Substitutions in a minibinder against a flavin reductase like domain-containing protein

The target was a flavin reductase like domain-containing protein from Actinomycetes.

Target sequence: MIDRKTFTELMSGVCAPVTVVTATAADGRPHGSTVSSFASLSLDPPLVSFALDRASGLLAHLQPGDRVGVNILGAHQREVASAFARRRGPGSKFDGVTWTVRAGLPYLPESAGWTAGRVERHVDGGDHVLLLVCLEEAESTSAAPLIYARRIFGTHAPLAVAS

Starting binder sequence: MSEEELLREVRRRIAGMDEDGIYRYLPELKEDLEDEADESGDPEEEDRIMDAADAAADYLRKRVFELRRRR

Predicted starting complex, target first:
Amino acid sequence: MIDRKTFTELMSGVCAPVTVVTATAADGRPHGSTVSSFASLSLDPPLVSFALDRASGLLAHLQPGDRVGVNILGAHQREVASAFARRRGPGSKFDGVTWTVRAGLPYLPESAGWTAGRVERHVDGGDHVLLLVCLEEAESTSAAPLIYARRIFGTHAPLAVAS
Amino acid sequence: MSEEELLREVRRRIAGMDEDGIYRYLPELKEDLEDEADESGDPEEEDRIMDAADAAADYLRKRVFELRRRR
């Protein structure tokens, strides 16, 4: 097996979408974490996937059958991505961030996209859990996406045409 | 709570748990400690709590790997 340094060097070069995955706890508290493993999985049924560290507090609120929101961040939302990546409780993550409730879930407006659904299952992923989510609603916008690669936030741009 | 005190409590709490029990406990422990760090209001205390929480998470992951090797 490759070592951790080799793994992280490889993966730092892979472009990742930046999302904030959200949940509402049974007591009504909002939870959220920045997630860069969001991926399409299936059209029928409509499944997406993402992974959470087994130590993630958010995971406690995303068991099979639980509702989950995914906020696909826009290029202007780098500070939002940083806020939800902190090692802190939900109260301080949501402080200073504009959010509201959509379909009973924490929603970050002006994102590049939104989807919500239910956790279909957990799949063992070593030190992470891969969550499969069946989508119940989705919205996309024209906002440029927030992308993370080479340890730098950026966005998608068309390739230059030689002139 | 010091890292030593946290690890003693964690070892006691997971006594007799299997892999599934430990992995149900781990995210709940982290959430509780994240809330405690937020409530402290002191940046140095916040960092100490979260460093201890990370050490506990490492211990629990190692315990799961030990349980898997017993099969």

All structures and effects on binding described here were predicted by computer, and none was measured in a laboratory.

The first mutant changed D to P at position 38, in the binder's second helix. The aspartate had lain against target G89, hydrogen bonding to its backbone and to target S92. Compared with the starting design, which served as the baseline, the modelled interface deteriorated. The binder could no longer be placed reliably, plausibly because proline lacks a backbone amide hydrogen and distorts helices.

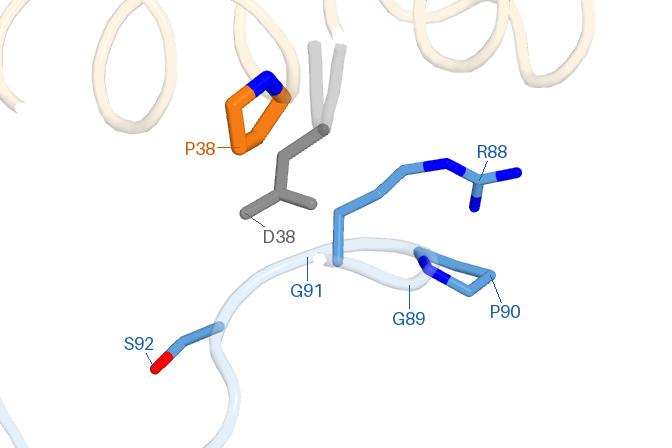
D to P at position 38 near target R88 to S92, with the old side chain gray, the new one orange and target residues blue. Here and below, any dashes link polar atoms that lie close in one sampled model; only those that persist from model to model count as bonds in the text.

In the binder's third helix, M to R at position 50 replaced a methionine that rested against target R87. This mutant was less likely to bind, by the model, and no dependable arrangement of the complex emerged. Methionine can lie along an arginine side chain without electrostatic cost, whereas another arginine would probably be repelled.

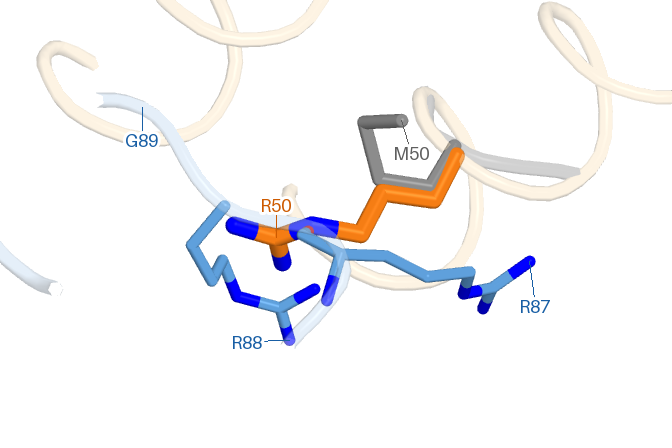
M to R at position 50, overlaid on the baseline pose near target R87, R88 and G89.

The next mutant combined E to M at position 28, E to I at position 34, E to K at position 46 and R to E at position 61. Binder E28 had grazed target A60, E34 had leaned on target R88, and E46 and R61 had formed salt bridges with target R88 and D53, respectively. The set was predicted to weaken binding. The binder's placement became uncertain, perhaps because both charge reversals turned attraction into repulsion, although no single substitution could be blamed.

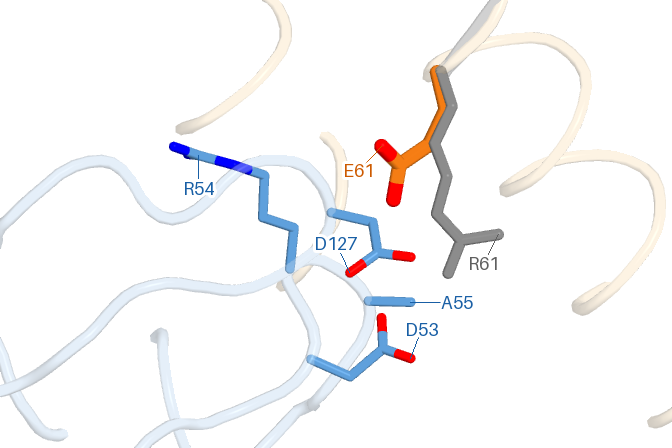
R to E at position 61, overlaid on the baseline pose near target D53, R54, A55 and D127.

E to A at position 34 was tested alone, shortening the glutamate that lay against target R88. The modelled interface deteriorated, leaving no trustworthy contacts to inspect. A long acidic side chain probably suited this arginine-bearing target loop better than a methyl group did.

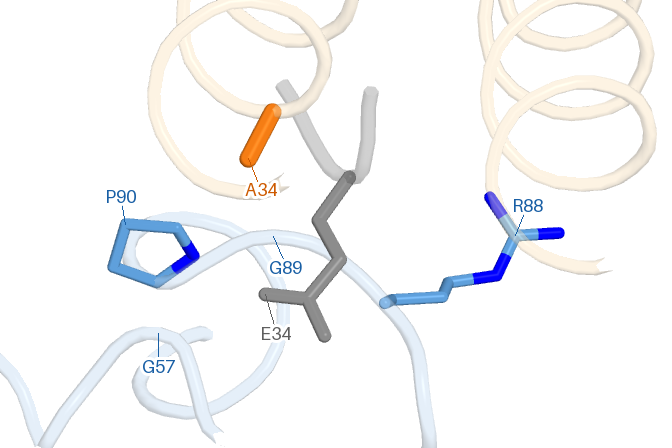
E to A at position 34, with target G57, R88, G89 and P90.

Four substitutions in the second helix came together: P to G at position 27, E to R at position 28, E to A at position 31 and D to Y at position 35. Binder P27 had lightly brushed the target between R54 and A60, and E28 had grazed A60. Binder E31 had hydrogen bonded to target H61, and D35 had formed a salt bridge with target R29. By the model, this mutant was less likely to bind, and it found no well-defined position. A more flexible helix or the lost salt bridge could have been responsible, but the effects were not separable.

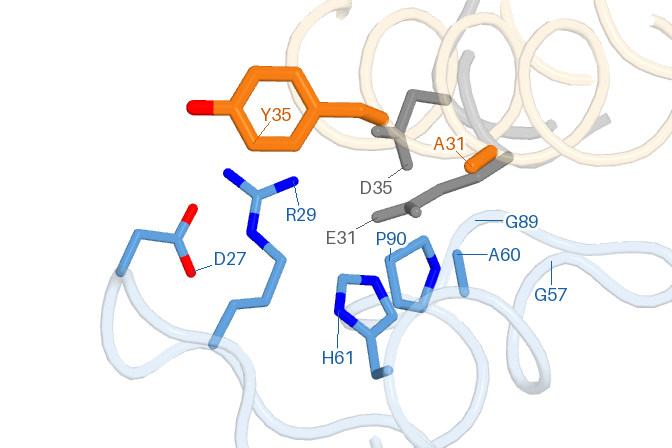
D to Y at position 35 and E to A at position 31, with target residues including D27, R29, G57 and H61.

E to A at position 31 was then made by itself, removing the glutamate that touched and hydrogen bonded to target H61. The modelled interface improved greatly, and this mutant became the baseline. A31 sat against target G57. Further along the binder, D38 gained contact with target P90 and a hydrogen bond to the backbone of target S92, while E39 formed a salt bridge with target R29. The small side chain probably let the helix settle more snugly, a benefit that the other substitutions in the preceding mutant had masked.

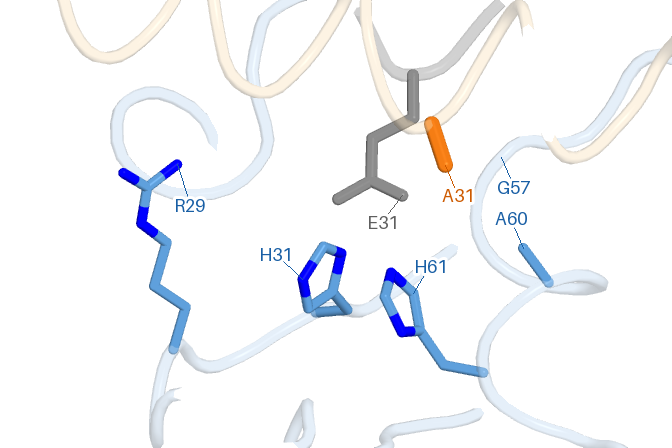
E to A at position 31, with target R29, H31, G57, A60 and H61.

On this background, E to D at position 39 shortened the acidic side chain paired with target R29. The substitution was predicted to strengthen binding and was carried forward. D39 kept the salt bridge, and target R29 also gained a salt bridge with binder D38 and a hydrogen bond to the backbone of binder D35. The shorter side chain may have drawn the arginine closer to the helix.

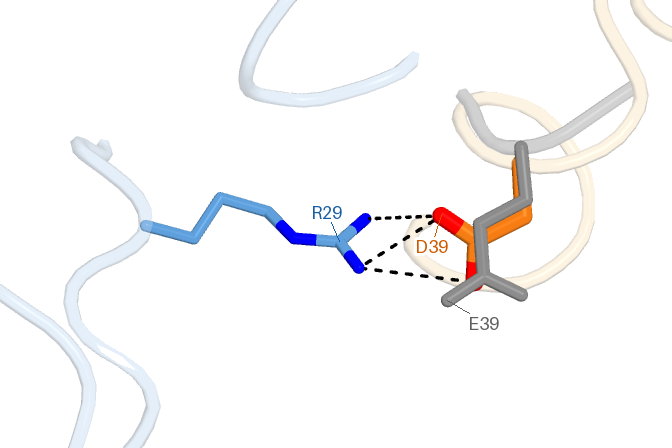
E to D at position 39, with target R29.

E to R at position 28 reversed the charge of a residue that only skimmed target A60. Predicted binding was essentially unchanged, and the baseline was retained. The arginine made the same marginal contact, suggesting that charge mattered little at this edge of the interface.

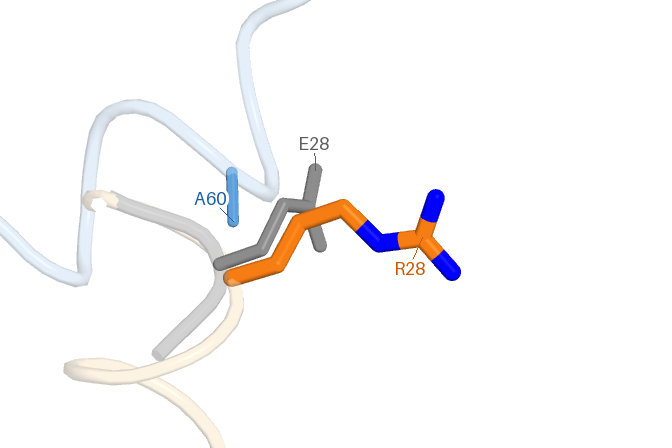
E to R at position 28, with target A60.

R to H at position 61 replaced the binder's salt bridge partner for target D53. The modelled interface held about level, so the substitution was not adopted. The histidine hydrogen bonded to D53 and rested against target D127, which may have compensated for the lost ion pair.

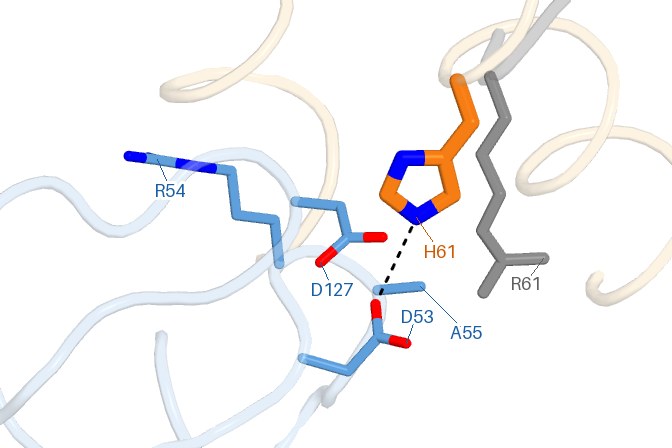
R to H at position 61, with target D53, R54, A55 and D127.

Another mutant carried K to M at position 30, D to S at position 51, A to K at position 57 and R to I at position 61. Binder K30 had touched target A55 and hydrogen bonded to its backbone, while A57 had scarcely reached that residue. Binder D51 and R61 had formed salt bridges with target R87 and D53, respectively. The combination was predicted to weaken binding. M30 and K57 both lay against target A55, but S51 and I61 made no consistent contact, and binder D38 lost its packing against target G91 and a hydrogen bond to S92. Removal of the salt bridges was a likely cause, though it was not isolated.

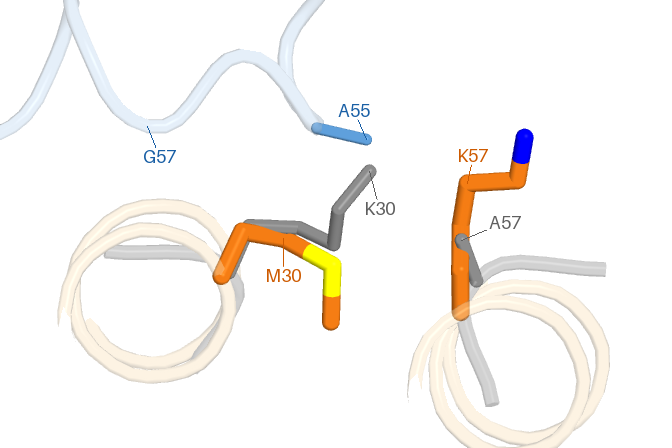
K to M at position 30 and A to K at position 57, with target A55 and G57.

D to E at position 54 lengthened a side chain that lay against target R87 and formed a salt bridge with it. By the model, this mutant was about as likely to bind as the baseline, which stayed in place. Glutamate preserved both interactions, although binder K30 now sat near the like charge of R87. Either acid seemed able to serve here.

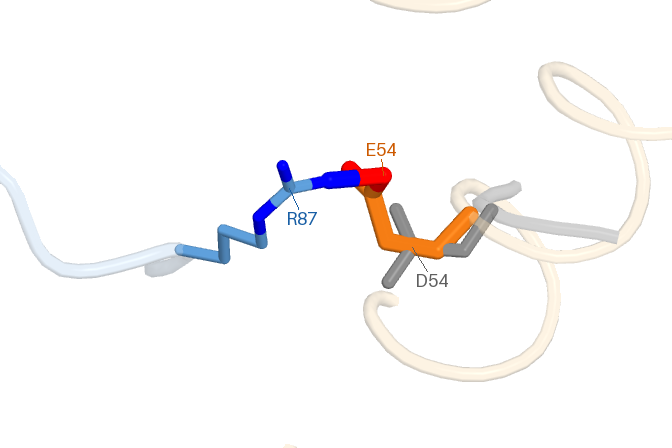
D to E at position 54, with target R87.

L to E at position 26 exchanged a leucine nestled against target R54 and A55. The modelled interface deteriorated sharply, and the binder had no reliable placement. Although glutamate might have paired with the arginine, the result suggested that this site depended on nonpolar packing, where shielding a charge from water would be costly.

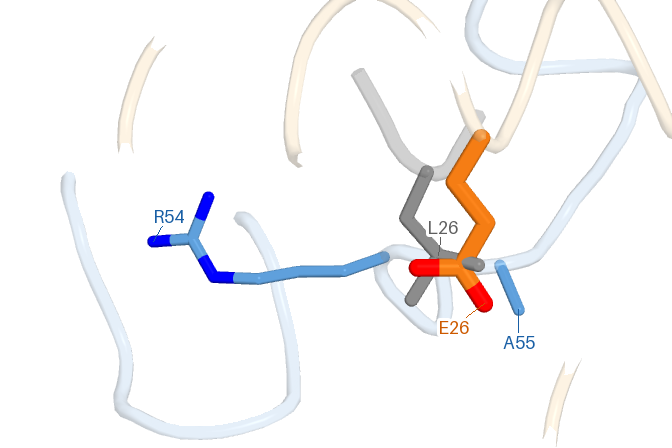
L to E at position 26, with target R54 and A55.

D to W at position 39 put a large aromatic ring in place of the aspartate paired with target R29. This mutant was far less likely to bind, by the model, and yielded no credible complex. Both acids tried here had formed the salt bridge, so the loss of charge, the added bulk or both probably accounted for the decline.

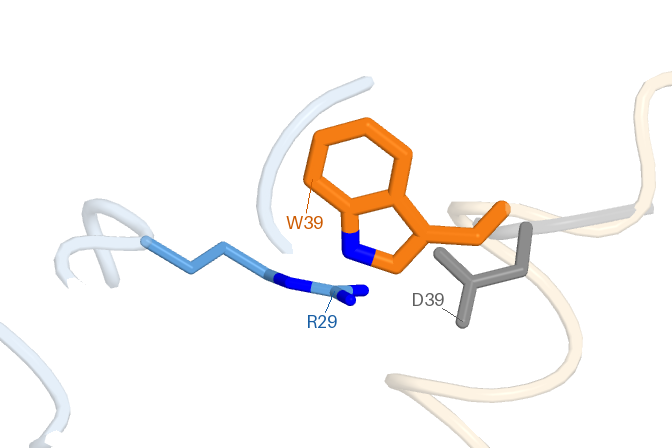
D to W at position 39, overlaid on the baseline pose near target R29.

P to G at position 27 removed a ring that, in the current baseline, rested on target L59. The substitution was predicted to weaken binding severely, and the binder's position could not be established. Glycine offers no side chain for packing and frees the backbone, so it may have cost both contact and local rigidity.

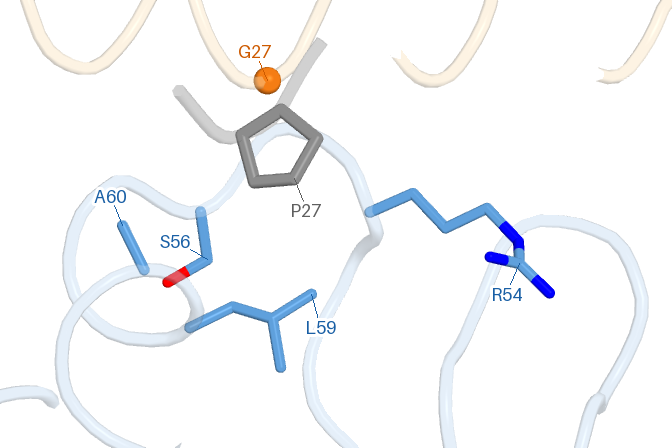
P to G at position 27, with target R54, S56, L59 and A60.

The following mutant joined E to R at position 28, K to M at position 30, D to A at position 38 and E to T at position 46. Binder E28 had grazed target A60, and K30 had touched and hydrogen bonded to target A55. Binder D38 had paired with target R29, lain along G89 to G91 and hydrogen bonded to G91 and S92, while binder E46 had hydrogen bonded to target G89 and S92. The modelled interface improved, and all four substitutions entered the baseline.

Binder R28 remained peripheral, M30 lay against target A55, A38 made only glancing contacts, and T46 rested on target G89. Elsewhere, binder P27 gained contact with target A60, and E34 gained a hydrogen bond to the backbone of target G57 and a salt bridge with R87. Binder D35 was also no longer close to the like charge of target D27. These adjustments may have outweighed the lost polar contacts, but no one substitution could be given the credit.

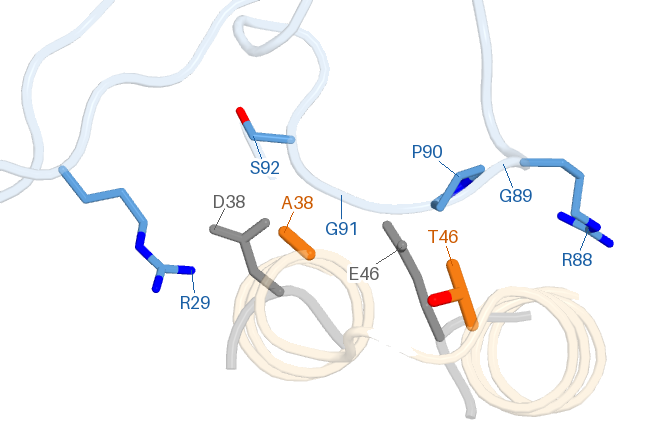
D to A at position 38 and E to T at position 46, with target R29 and R88 to S92.

Y to Q at position 23 was next combined with A to H at position 31, D to Y at position 47 and A to V at position 57. Binder Y23, A31 and D47 had lain against target R54, G57 and R88, respectively, and A57 had just brushed target A55. By the model, binding became far less likely, with no dependable pose. Crowding by histidine would fit the earlier preference for alanine at position 31, but the other substitutions may have contributed as much.

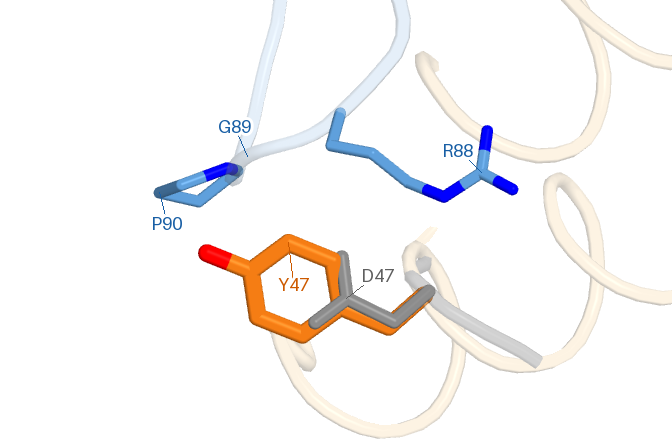
D to Y at position 47, overlaid on the baseline pose near target R88, G89 and P90.

A to T at position 38 enlarged a residue in faint contact with target R29, G91 and S92. Predicted binding stayed about the same, and alanine was retained. Threonine fitted against G91 and S92, but binder D35 lost its backbone hydrogen bond to target R29 and again approached the like charge of target D27. The gains and losses may have cancelled.

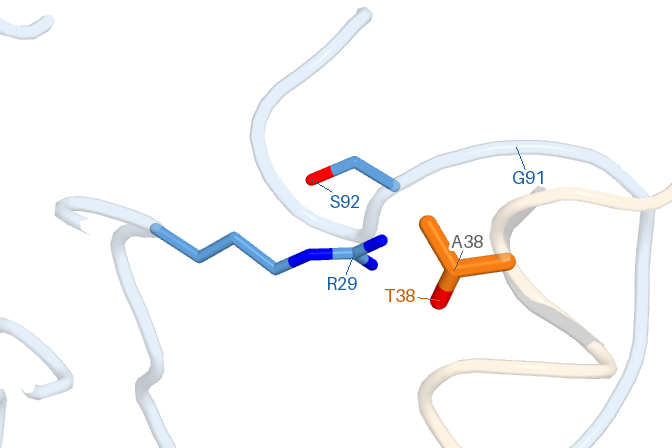
A to T at position 38, with target R29, G91 and S92.

The best design overall had this sequence: MSEEELLREVRRRIAGMDEDGIYRYLPRLMADLEDEAADSGDPEETDRIMDAADAAADYLRKRVFELRRRR

It carried E to R at position 28, K to M at position 30, E to A at position 31, D to A at position 38, E to D at position 39 and E to T at position 46. Its interface was predicted with confidence, and by the model it was far more likely to bind than the starting design.

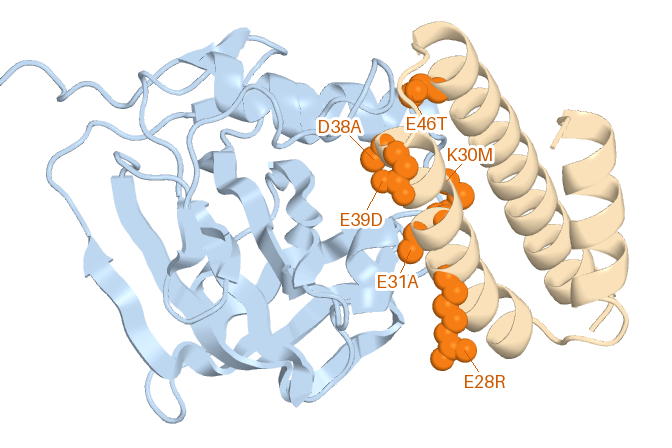
The final complex, with the target pale blue, the binder pale orange and side chains that differ from the start as orange spheres.

Overall, the predictions favored a close, largely nonpolar fit against the target between R54 and A60, supplied by binder Y23, L26, P27, M30 and A31. Single substitutions gave the clearest support for leucine at 26, proline at 27 and a small residue at 31. Around the target's arginines, the predictions favored acids: binder D35 and D39 for R29, with aspartate preferred to glutamate at 39, and binder E34, D51 and either acid at 54 for R87 and R88, alongside the uncharged binder M50. Arginine or histidine at 61 suited target D53, alanine or threonine served at 38, and position 28 accepted either charge. The predictions argued against proline at 38, glycine at 27, glutamate at 26 or 31, arginine at 50, and trading the acids for alanine at 34 or tryptophan at 39.